Client: The target is an ABM domain-containing protein from Rhodobacterales: MSKHVAEIVTFKLADGVSPADFTALMQRTEGFVRAQDGFVTRQLSQSEDGSWTDYVVWKDMATAQKVAQEFMQQDFTPEVMAAIAPDSASMRHEEVLWQMAP

The starting minibinder is: DEEEDEDDEDEEDEEEIIMKILRFLKKILKRELKEGKDDGEDDEELEEIILYIIDQLKEMMEGFSDEEQFNINMYISQIKYLLKKLKKQ

The two are predicted to dock like this:
Amino acid sequence: MSKHVAEIVTFKLADGVSPADFTALMQRTEGFVRAQDGFVTRQLSQSEDGSWTDYVVWKDMATAQKVAQEFMQQDFTPEVMAAIAPDSASMRHEEVLWQMAP
Amino acid sequence: DEEEDEDDEDEEDEEEIIMKILRFLKKILKRELKEGKDDGEDDEELEEIILYIIDQLKEMMEGFSDEEQFNINMYISQIKYLLKKLKKQ
């Protein structure tokens, strides 16, 4: 019995990248993420201090690892990474212990 | 670059060495983009050298933790983006 895994990436935008432009850029990744067999949910948010969070839930850790490798091979990936400020990003995985949806 | 006091704990951490190399490559590409093009042939040779270095670094990073590989791959993707911009210049 596998537990869902949250993959949590926090970062800041590179200079000159507007929040609207970044949101549109990240929306270009939707088809790729939605197509993953173990995809559960995703949300992208920004805090008042300008920090961003990309929060994705996968069915298990193996799925998270597979998708992370495949994400680095996509056509949109160089643009996404260029829009993120250098040395600002961190990523972690957490076991999802409880989840609620409408 | 002078991000930390390398004199105090100069340990041979492979991840840190890779990150220093990647930061250096990124600085070179940003400088080339800022100065504009002076000779297209030089840019092509630079790209070949950088891609070769990246390929070697990817072999070194196998076996690193997921978090370490995330950081390295982010820099590699940023460098490839800068290379594409340089070619269009």

Consultant: All structures and binding outcomes here are computed predictions, not measurements.

Client: Is the first trial, binder edits E67->D, S77->L and Y81->H, an upgrade?

Consultant: No, a predicted downgrade. Originally, E67 touches target M91, S77 meets target M81, and Y81 covers target P78, E79 and A82. The variant cannot be placed reliably, so the cause is unclear.

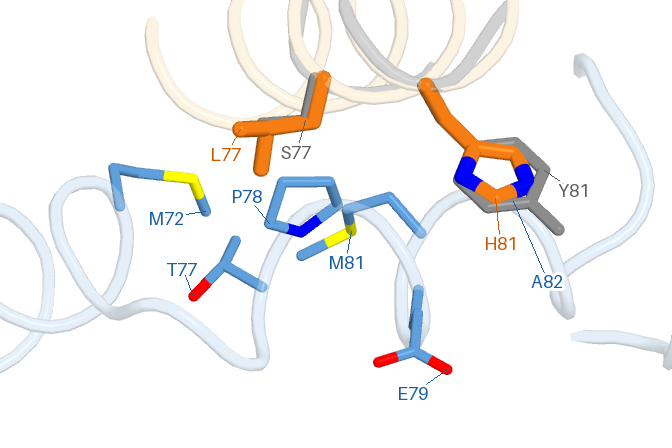
Y81->H and S77->L overlaid on the earlier pose, with old side chains gray, new ones orange, and target residues including P78 and M81 blue. Each close-up shows one of several predicted models, with close polar atoms joined by dashes; only those that persist from model to model count as bonds in the text.

Client: Is binding impaired by E67->F alone?

Consultant: Yes, predicted binding is impaired. An aromatic ring might seem suited to target M91, but replacing the glutamate leaves no dependable pose to explain the loss. The starting design remains the current lead.

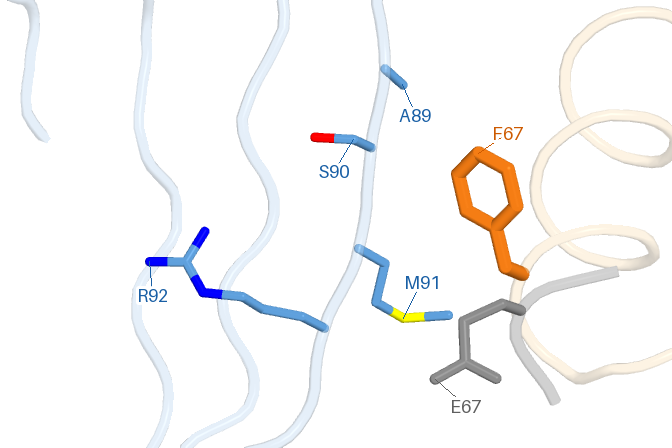
E67->F near target M91 and R92.

Client: D1->S, S77->Q and K84->R: good idea or bad idea?

Consultant: Good idea; predicted affinity rises sharply, making this the current lead. Where S77 reaches only target M81, the longer glutamine also contacts target M72, T77 and P78 and hydrogen-bonds to M72's backbone. Unlike the lysine, R84 bonds to target D75's backbone and rests on P78. Binder M74 also gains target I84, while position 1 makes no lasting contact. Q77 and R84 probably drive the gain, though neither is isolated.

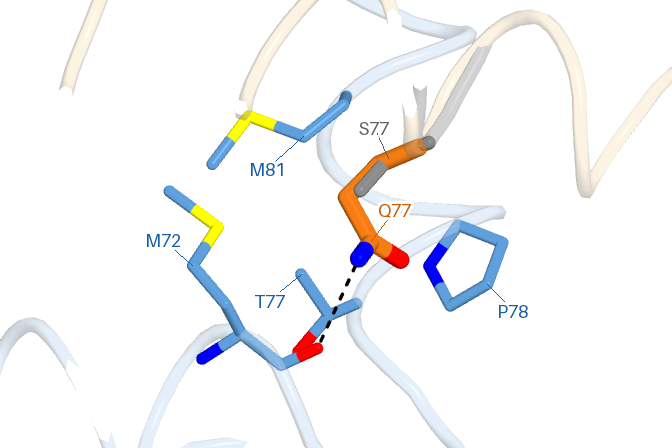
S77->Q among target M72, T77, P78 and M81.

Client: Do E67->V, Q78->N and Y81->S make a better or a worse binder?

Consultant: A much worse binder in the predictions, with no trustworthy pose. In the current lead, Q78 hydrogen-bonds to the backbone of target M81 and I84. Asparagine may fall short, and serine lacks Y81's broad ring, but the edit beside target M91 could also contribute.

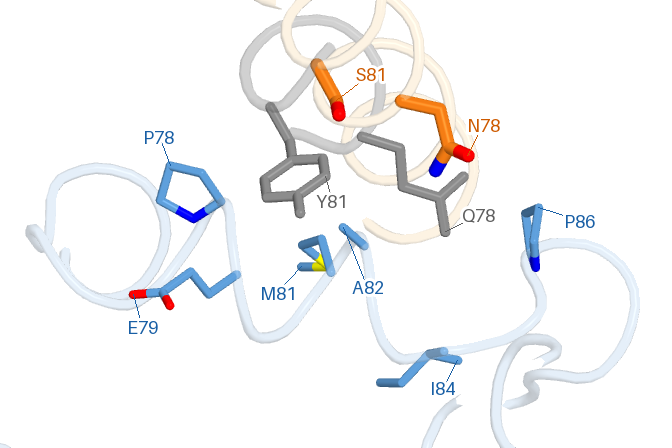
Q78->N and Y81->S near target P78, M81, A82 and I84.

Client: Would D66->L, M74->I and R84->H help or hurt?

Consultant: They are predicted to hurt. L66 touches target Q65, A68, M91 and H93 but gives up aspartate's hydrogen bond to Q65. I74 keeps target M81 while losing I84 and A89, and H84 lets go of target D75 and P78. The lost hydrogen bonds may outweigh the added packing.

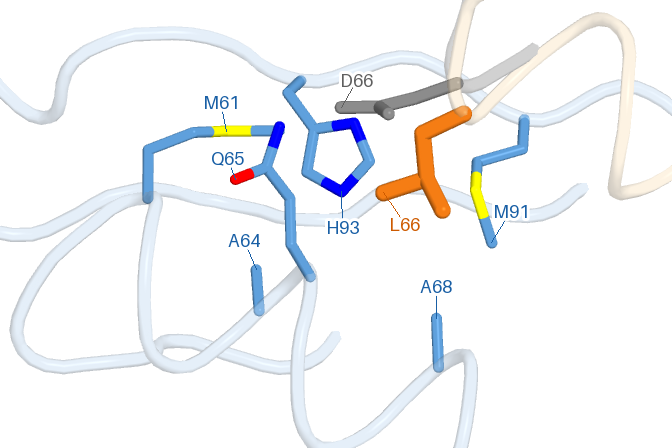
D66->L near target Q65, A68, M91 and H93.

Client: Are N73->I, Q77->Y and Y81->D an upgrade?

Consultant: No, a large predicted downgrade, without a reliable pose. The original residues cover target M72 and the helix around P78. Tyrosine may be too bulky at 77, and D81 may repel target E79, but the effects cannot be separated.

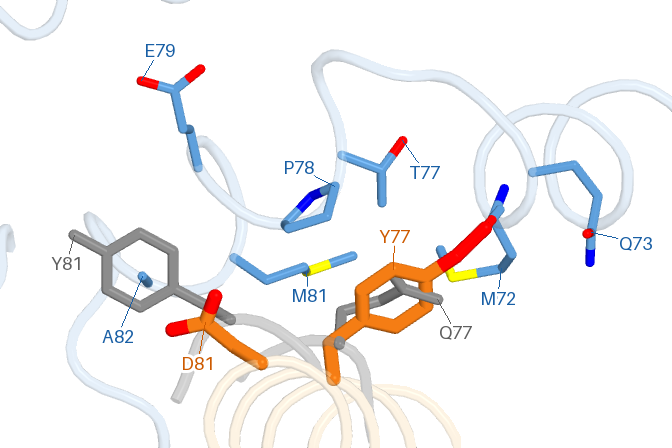
Q77->Y and Y81->D near target M72, P78, E79 and M81.

Client: Is binding impaired by F70->W, N73->F and Y75->N?

Consultant: Yes, severely, according to the predictions. W70 retains target V9 and M91, and F73 retains target M72. However, N75 loses tyrosine's hydrogen bond to target D87, and binder Q77 stops packing against M72. The larger rings may be crowding that patch.

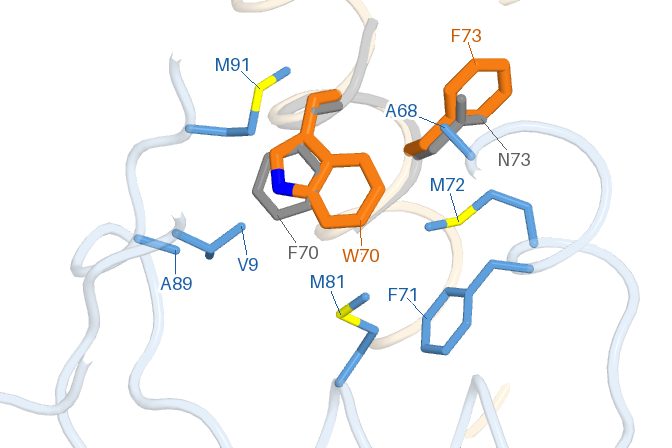
F70->W and N73->F near target V9, M72 and M91.

Client: D66->N, N73->M and Y75->R: good idea or bad idea?

Consultant: Bad idea; modelled binding drops steeply. N66 still touches target Q65 but loses the hydrogen bond, M73 stays against target M72, and R75 replaces a hydrogen bond to target D87 with a salt bridge. A new charge pair does not guarantee a gain, and these modest changes hardly explain so large a drop.

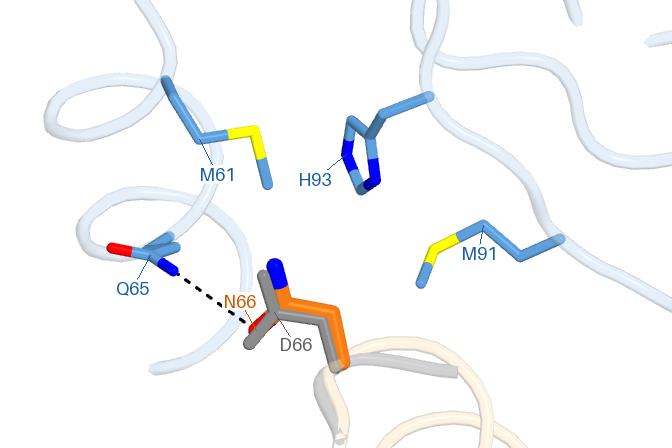
D66->N near target M61, Q65, M91 and H93.

Client: Does F70->Y make a better or a worse binder?

Consultant: Neither; predicted binding stays comparable, so the current lead keeps F70. Tyrosine preserves the contacts with target V9 and M91 and adds M72 and M81. This hydrophobic patch seems to accept either ring.

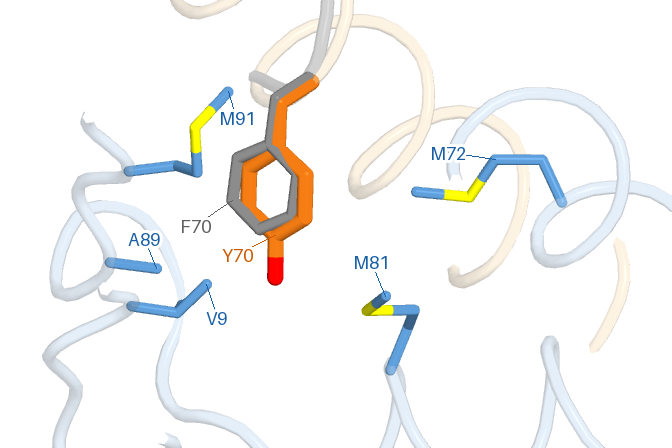
F70->Y among target V9, M72, M81 and M91.

Client: Would Q78->K help or hurt the interaction?

Consultant: Hurt, by prediction. Glutamine lies against target M81 and bonds to the backbone of M81 and I84, whereas lysine only grazes target A82. An amide can both donate and accept hydrogen bonds, which probably suits this backbone better than lysine's donor-only tip.

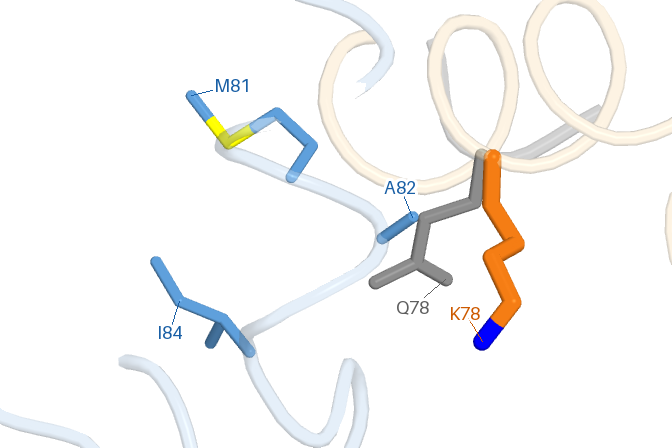
Q78->K near target M81, A82 and I84.

Client: Is Y81->H alone an upgrade?

Consultant: No, a computed downgrade. Histidine keeps target P78 and A82 but loses E79, suggesting that the smaller, more polar ring covers this helix less well.

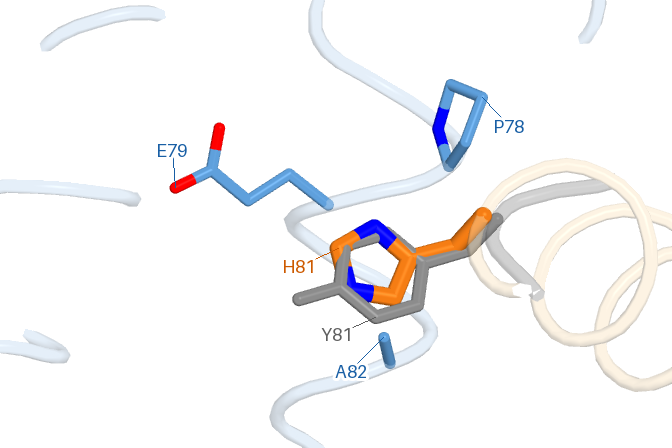
Y81->H beside target P78, E79 and A82.

Client: Is binding impaired by D66->T?

Consultant: Yes, it is expected to weaken. Threonine loses the hydrogen bond to target Q65 and only brushes Q65, A68, M91 and H93. Binder E67 gains a bond to H93, apparently too little compensation. Leucine and asparagine at 66 also lose the Q65 bond, which supports its importance.

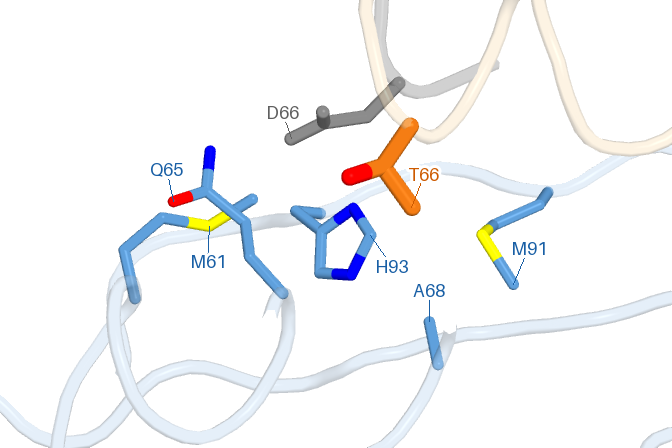
D66->T near target Q65, A68, M91 and H93.

Client: M74->V: good idea or bad idea?

Consultant: Good idea; predicted affinity rises, and this becomes the current lead. Valine keeps target M81 and gives up I84 and A89, while binder F70 gains target A89 and S90. The smaller side chain may let that ring settle closer. The earlier isoleucine also touches only M81, but it is larger and comes with other edits.

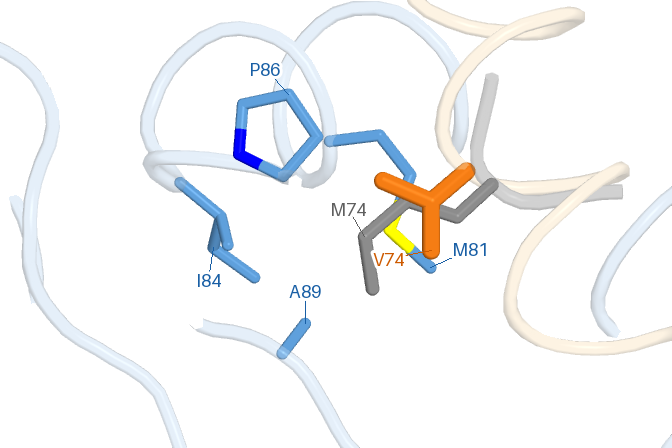
M74->V near target M81, I84 and A89.

Client: Do E67->D, K80->Q and Y81->F make a better or a worse binder?

Consultant: A far worse one, as modelled. In the current lead, E67 skims target M91 and R92, K80 leans on target P78, and Y81 spans target P78, E79 and A82. The edits look conservative, yet no credible pose emerges to show which matters.

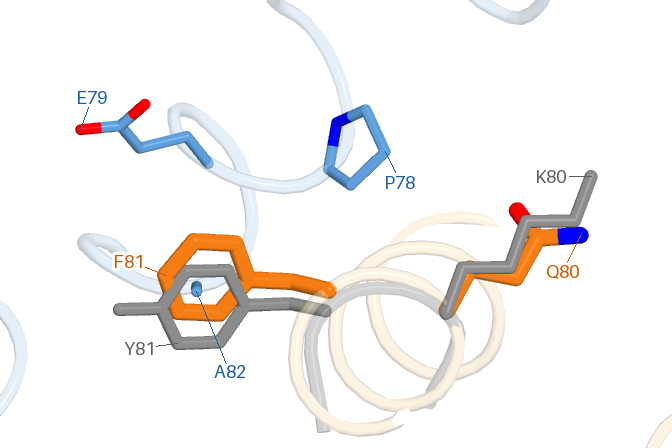
Y81->F and K80->Q beside target P78, E79 and A82.

Client: Would E67->K, N73->D and V74->T help or hurt?

Consultant: They hurt predicted binding badly. K67 still grazes target M91, D73 meets target M72 and T74 meets target M81, but binder Q77 loses target P78. Placing a charge and a hydroxyl against methionines may be costly, as may the charge reversal at 67.

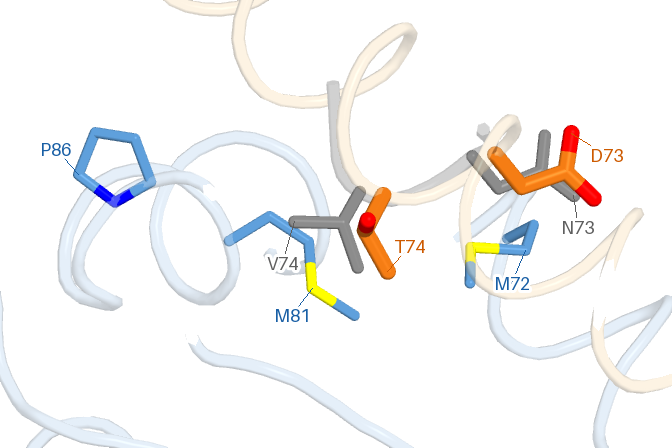
V74->T and N73->D near target M72 and M81.

Client: Are L46->V, Y75->L and K87->R an upgrade?

Consultant: Yes, a predicted upgrade, and all three join the current lead. Binder positions 46 and 87 have no persistent target contact before or after, and L75 gives up the hydrogen bond to target D87. The contacts do not explain the gain, though that bond appears dispensable.

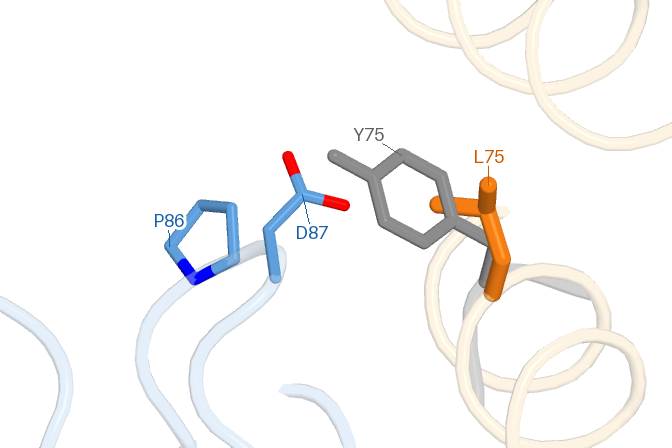
Y75->L near target P86 and D87.

Client: Which design is best overall?

Consultant: The current lead, carrying D1->S, L46->V, M74->V, Y75->L, S77->Q, K84->R and K87->R. It has a confidently modelled interface and is predicted to bind far better than the start.

Its sequence is: SEEEDEDDEDEEDEEEIIMKILRFLKKILKRELKEGKDDGEDDEEVEEIILYIIDQLKEMMEGFSDEEQFNINVLIQQIKYLLRKLRKQ

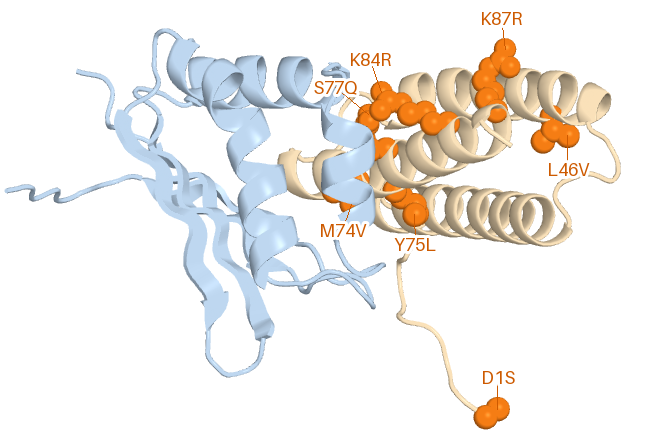
The final complex, with the target pale blue, the binder pale orange and side chains changed from the start as orange spheres.

Client: What does this target want from a binder?

Consultant: The predictions favor a helix, here the binder's third, that covers a methionine-rich surface and hydrogen-bonds to nearby backbone. For packing, they favor phenylalanine or tyrosine at 70 against target V9 and M91, a compact hydrophobic valine at 74 against target M81, and tyrosine at 81 across target P78, E79 and A82.

For hydrogen bonds, they favor glutamines at 77 and 78 and arginine at 84, long enough to reach the target backbone, plus aspartate at 66 for target Q65. The best design also keeps E67 on target M91, N73 on target M72, K80 on target P78 and the untested R23 salt bridge to target D87.

Single edits argue against threonine at 66, phenylalanine at 67, lysine at 78 and histidine at 81. Replacing N73 also fares poorly, though only in combined edits. Extra contacts alone are no reliable guide to stronger predicted binding.